A tyrosine on a loop was the most distinctive residue of this binding site, with side chains from both antibody chains gathered around it. The target was the Fido domain of the protein adenylyltransferase Fic from Culex quinquefasciatus, and the binder was an antibody Fv.

Target sequence: ITLKDLLEIHRRVLGHVDPVEGGEFRRTQVYVGGHIPPGPGDLSILMSRFEGWLNAEQSFLMHPVRYAAMAHYKLVHIHPFSDGNGRTSRLLMNTLLMRAGYPPVIIQKQHRHKYYDYLQVANEGDIRPFVRFIAD

Starting design: VH: EVQLVQSGAEVKKPGESLKISCKGSGYNFLFFNVGWVRQMPGKGLEWMGIIYPLIDFERYSPSFQGQVTISADKSITTAYLQWSSLKASDTAMYYCARFTVSGGKVTIHWGQGTLVTVSS VL: DIVMTQTPLSSPVTLGQPASISCRSSQSLVDSKGRLFFYWLQQRPGQPPRLLIYEASNRASGVPDRFSGSGAGTDFTLKISRVEAEDVGVYYCMQNLNSTWTFGGGTKVEIK

All structures, and all judgments of whether binding rose, fell or held, were computed rather than measured. Binder residues are marked HC (heavy chain) or LC (light chain), and unmarked residues belong to the target. Numbering is sequential along each chain and follows no antibody scheme.

At the start, that tyrosine, Tyr31, met HC CDR3 and LC CDR1 and CDR2. HC CDR2 reached from Pro37 and Pro38 onto the helices carrying Leu46 and His77, while HC CDR1 lay against Tyr73 and Asn123.

The first candidate carried HC Asn28→Phe in CDR1, and its predicted affinity was probably reduced. The asparagine had hydrogen-bonded to the backbones of Glu124 and Gly125. The phenylalanine leaned on Arg128 instead, the binder shifted, and HC Phe99 and HC Val106 lost touch with Tyr31. The bulky ring may have been hard to accommodate in the original pose.

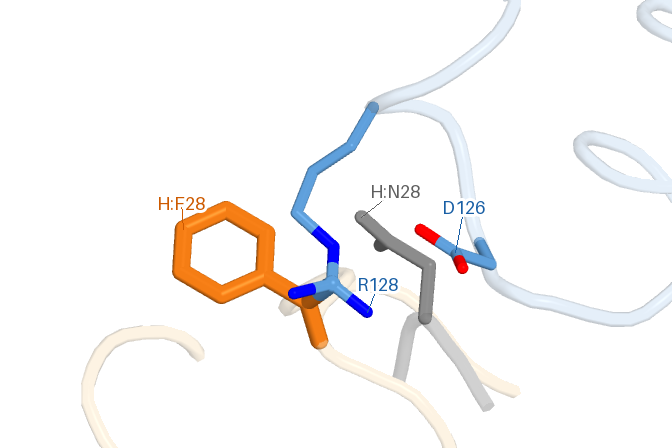
HC Asn28→Phe near Asp126 and Arg128, with the old binder laid onto the new pose, the old side chain gray, the new one orange and target residues blue. Dashes in these pictures mark polar contacts in a single prediction; the text follows the consensus of the predictions, so the two can differ.

The predicted effect of HC Tyr52→Ser, in CDR2, was far weaker binding. The tyrosine had rested against Pro37 and Pro38, and proline rings make good partners for an aromatic face. The mutant could not be placed reliably on the target, so the loss of that packing is only an inferred cause.

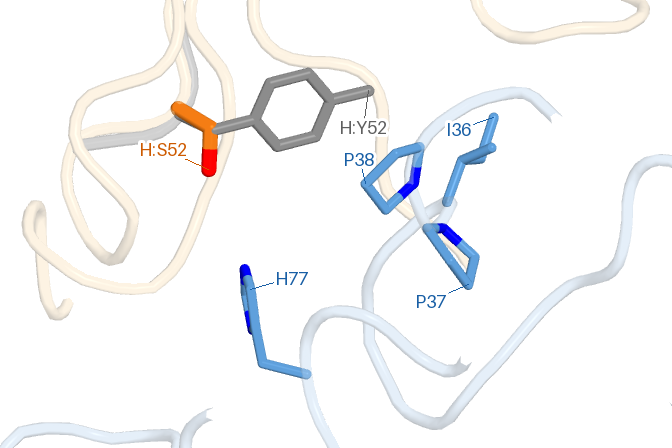
HC Tyr52→Ser beside Ile36, Pro37, Pro38 and His77.

According to the structural model, combining HC Thr100→Ser and HC Val101→Ile in CDR3 with LC Asp31→Gly in CDR1 increased binding. HC Ile101 kept the valine's contact with Tyr31 and its backbone hydrogen bond to Gly34, and the larger residue also pressed against Gly34. The other two positions only grazed the target before and after, although neighbouring LC Ser32 gained a backbone hydrogen bond with Gln29. Fuller packing or a more flexible LC loop could have helped, but neither was tested alone. All three mutations were carried forward.

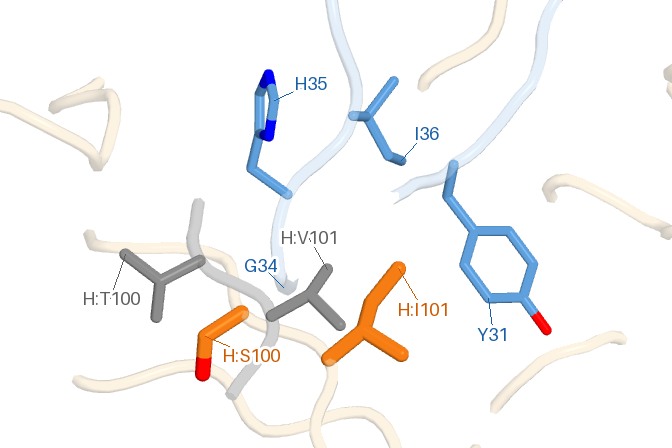
HC Val101→Ile and HC Thr100→Ser with Tyr31, Gly34, His35 and Ile36.

After HC Leu30→Ile in CDR1, predicted affinity was about equal to that of the best design so far. The leucine had touched Asn123, and its isomer reached Gln120 as well. Extra nonpolar contact with this polar patch apparently added little, and leucine stayed.

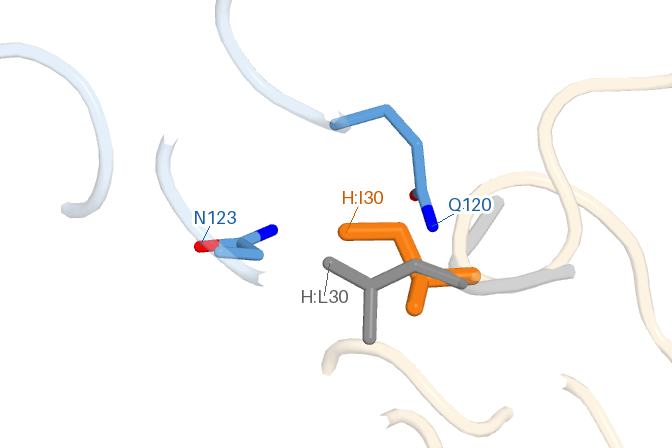
HC Leu30→Ile beside Gln120 and Asn123.

The expected effect of HC Tyr52→Ile was weaker binding. The isoleucine met His77 but gave up the tyrosine's contacts with Pro37 and Pro38. Together with the serine result, this suggested that the prolines called for a broad, flat ring, which a branched hydrophobic side chain could not replace.

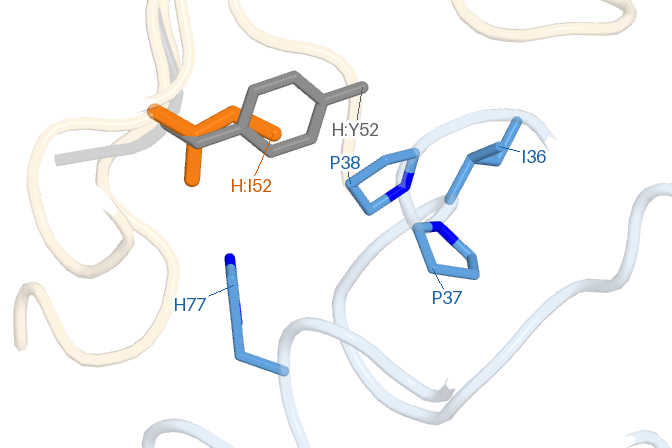
HC Tyr52→Ile with Ile36, Pro37, Pro38 and His77.

In the model, a candidate joining HC Leu30→Ile, HC Ile101→Val and LC Phe37→Trp decreased binding. In LC CDR1, the phenylalanine had covered Gln29, Val30, Tyr31 and Ile36, whereas the tryptophan missed Gln29. HC Val101 preserved the isoleucine's contacts, but HC Ile30 lost Asn123, and the pose moved, parting HC Leu54 and HC Ile55 from their packing against Lys74. The larger indole may have displaced the binder, though its effect was not isolated.

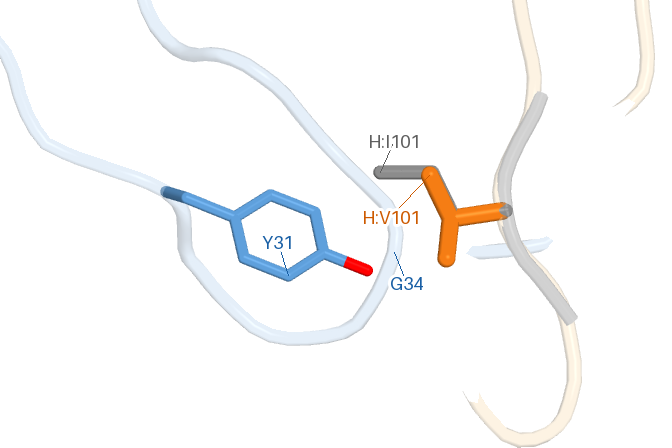
HC Ile101→Val near Tyr31 and Gly34, with the old binder laid onto the new pose.

Predicted affinity after HC Asn28→Thr, HC Phe57→Leu and LC Asn98→Asp was reduced. HC Thr28 only brushed Gln120, where the asparagine had packed. HC Leu57, in CDR2, retained the ring's contacts with Asp42 and Leu46 and added Pro38. In LC CDR3, a neutral residue at the margin became a carboxylate close to Asp42. Repulsion between like charges was a plausible cause, but the other mutations could have contributed.

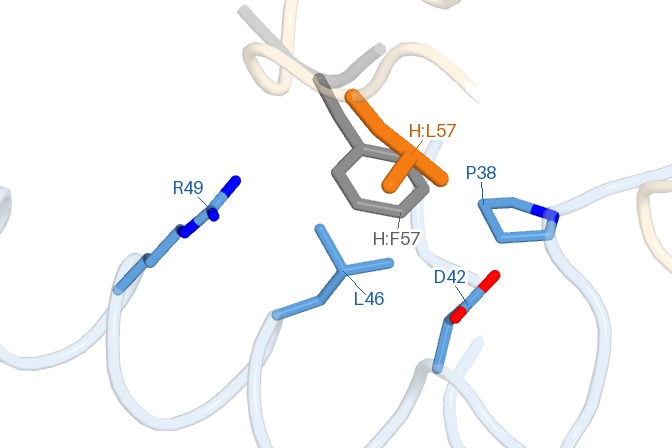
HC Phe57→Leu among Pro38, Asp42, Leu46 and Arg49.

The computed effect of LC Ser32→Ala, in CDR1, was slightly stronger binding. Alanine kept the backbone-to-backbone hydrogen bond with Gln29 and traded the serine's additional bond there for contact with Val30, a reasonable partner for a methyl group. HC Phe99 also returned to Tyr31. This candidate became the best design so far.

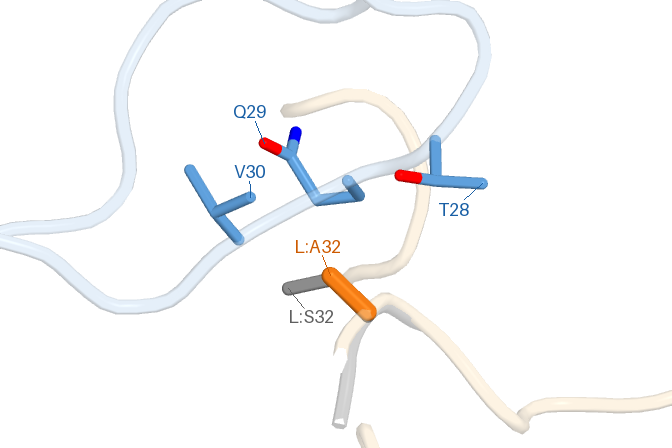
LC Ser32→Ala beside Thr28, Gln29 and Val30.

On this new background, HC Leu30→Ile left modelled binding essentially unaffected. Here the leucine had no consistent partner, while the isoleucine touched Asn123. Once again an added contact brought no clear benefit, and the mutation was dropped.

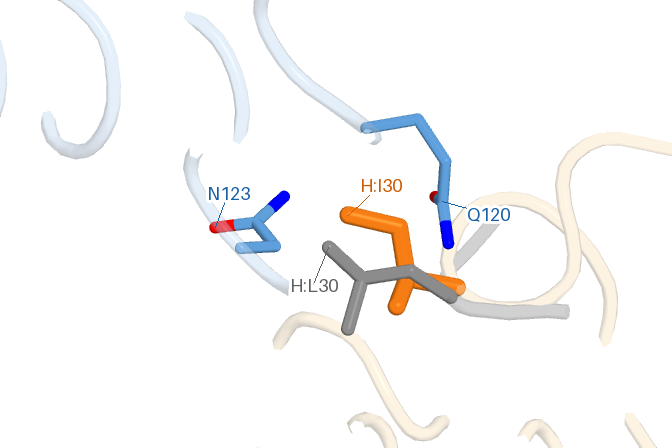
HC Leu30→Ile near Gln120 and Asn123.

With HC Phe31→Asn, HC Leu54→Phe and LC Ala32→Ser together, predicted affinity fell. HC Phe31, in CDR1, had lain against Tyr73, whereas the asparagine met Gly34. HC Leu54, in CDR2, had fitted against Tyr73, Lys74 and His77; its replacement packed only against Tyr73, though the backbone hydrogen bond to Lys74 survived. LC Ser32 matched the alanine's contacts. A poorer fit to the helix therefore seemed the likeliest explanation, without singling out either HC mutation.

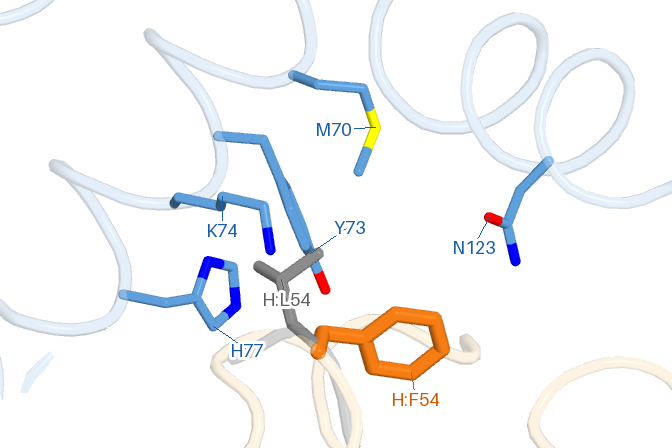
HC Leu54→Phe with Met70, Tyr73, Lys74, His77 and Asn123.

The predicted effect of HC Asn28→Pro, HC Leu30→Ile and HC Phe99→Gly was that binding became neither stronger nor weaker. Both CDR1 positions, previously without stable partners, now engaged Gln120, and HC Ile30 also reached Asn123. In CDR3, glycine removed the ring that had touched Tyr31 and Ile36. Gains may have offset losses, or that ring may have mattered little. None of the three was kept.

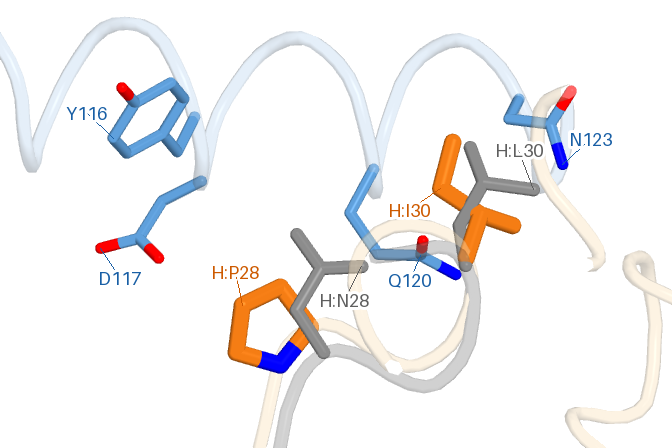
HC Asn28→Pro and HC Leu30→Ile near Tyr116, Asp117, Gln120 and Asn123.

According to the model, LC Phe37→Met decreased binding. Methionine still reached Gln29 and Tyr31 but not Val30 or Ile36, and both LC Leu36 and LC Glu55 lost interactions with Tyr31. A slender, flexible side chain apparently could not span this loop as the ring had.

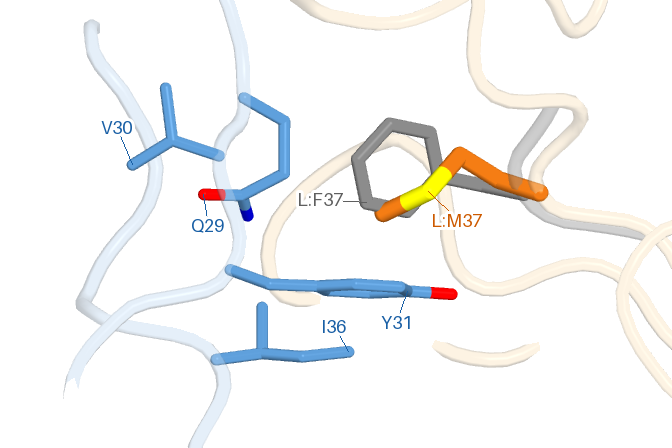
LC Phe37→Met with Gln29, Val30, Tyr31 and Ile36.

Predicted affinity after LC Phe37→Pro was reduced. Of the phenylalanine's broad contact with the loop, only a glancing touch on Tyr31 remained, and HC CDR2 lost interactions with Lys74 and Arg49. Proline offers little reach and constrains the backbone, and either property might have hurt.

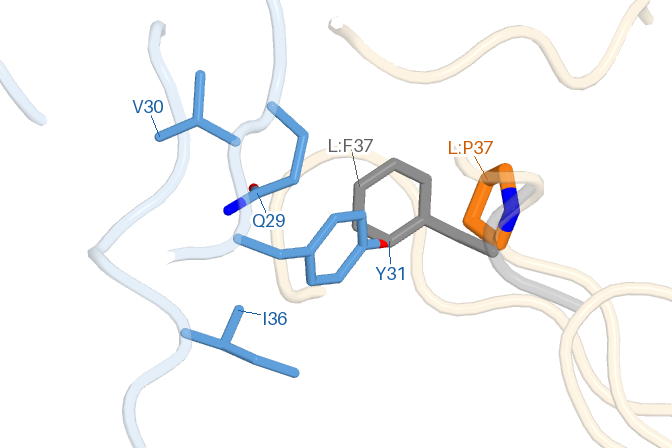
LC Phe37→Pro with Gln29, Val30, Tyr31 and Ile36.

The combination of HC Asn28→Ser, HC Ile101→Val and LC Ala32→Ser was expected to bind about as well as the best design so far. HC Ser28 found backbone partners at Gly125 and Asp126 that the asparagine had lacked on this background. HC Val101 stopped packing against Gly34 but held its hydrogen bond there, along with its contacts to Tyr31 and His35, and LC Ser32 behaved like the alanine. Small effects may have cancelled, and the candidate was set aside.

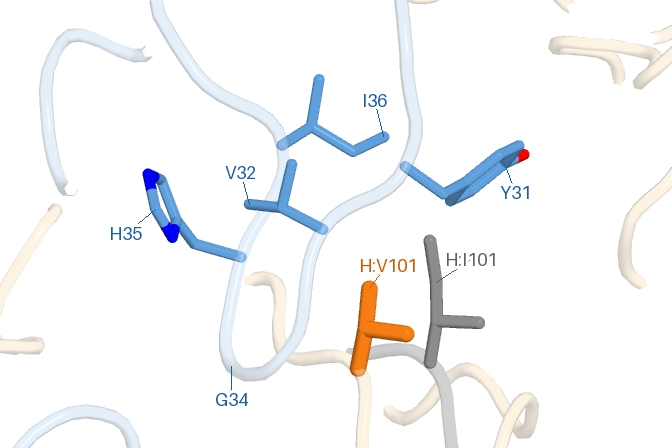
HC Ile101→Val beside the target's Tyr31, Val32, Gly34, His35 and Ile36.

In the structural model, HC Asn33→Ser in CDR1 increased binding. The asparagine had hydrogen-bonded to the backbone of Ile36, while the serine made no lasting contact, and LC CDR3 lost some packing against Gln29 and Pro38. The contacts did not explain the gain. The mutation was carried forward.

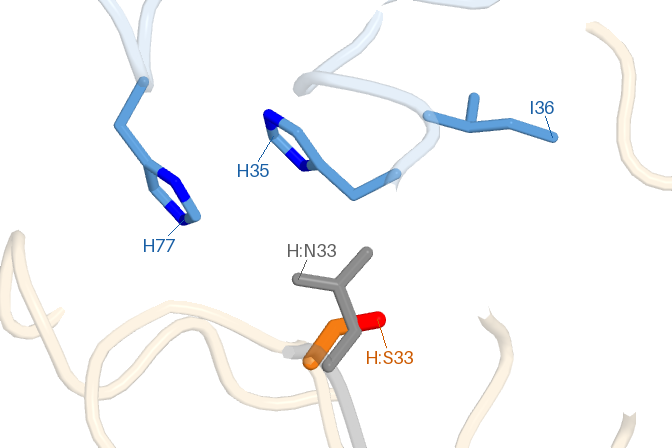
HC Asn33→Ser near His35, Ile36 and His77.

Predicted affinity after LC Ala32→Ser alone was about unchanged. Both residues bonded to Gln29 through the backbone and touched Val30, suggesting that alanine's earlier edge was small and depended on its surroundings. Alanine was retained.

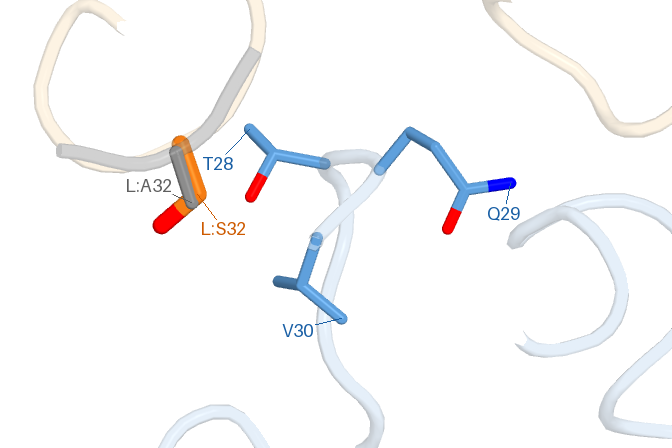
LC Ala32→Ser beside Thr28, Gln29 and Val30.

The best design overall carried HC Asn33→Ser, HC Thr100→Ser, HC Val101→Ile, LC Asp31→Gly and LC Ser32→Ala. It was predicted to bind far better than the starting design, with moderate confidence in the modelled interface.

Final design: VH: EVQLVQSGAEVKKPGESLKISCKGSGYNFLFFSVGWVRQMPGKGLEWMGIIYPLIDFERYSPSFQGQVTISADKSITTAYLQWSSLKASDTAMYYCARFSISGGKVTIHWGQGTLVTVSS VL: DIVMTQTPLSSPVTLGQPASISCRSSQSLVGAKGRLFFYWLQQRPGQPPRLLIYEASNRASGVPDRFSGSGAGTDFTLKISRVEAEDVGVYYCMQNLNSTWTFGGGTKVEIK

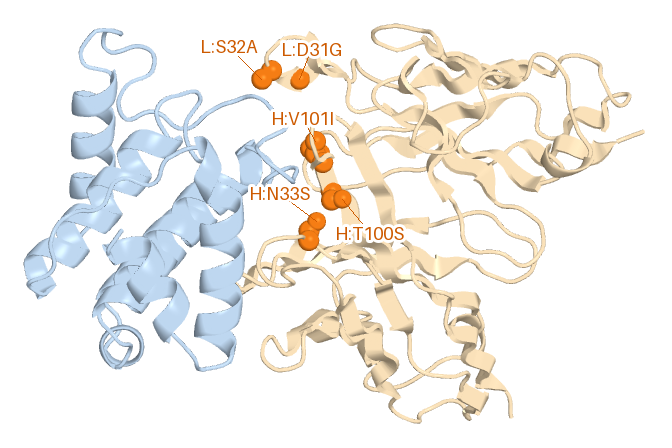
The whole final complex, with the target pale blue, the binder pale orange and the side chains that differ from the start as orange spheres.

At the Tyr31 loop, the predictions favored a binder that combined nonpolar packing with backbone hydrogen bonds. LC Phe37 spanned the loop, HC Ile101 paired with Gly34, and a small residue at LC position 32, alanine or serine, paired with Gln29. HC Ile101 was favored as part of a set with HC Ser100 and LC Gly31, and valine was tolerated in one combination. Across the rest of the site, the preferred design set the aromatic HC Tyr52 against the prolines, HC Phe31 against Tyr73, and hydrophobic HC Leu54, HC Ile55 and HC Phe57 against the helices. HC Arg59 formed a salt bridge with Asp42, though neither it nor HC Ile55 was varied. Serine was preferred to asparagine at HC position 33, while HC position 30 accepted leucine or isoleucine.

The predictions argued most clearly against removing the rings of HC Tyr52 and LC Phe37, and probably against phenylalanine at HC position 28. Evidence from combined mutations also suggested caution about enlarging HC Leu54 or LC Phe37, making HC Phe31 polar, or placing a negative charge beside Asp42.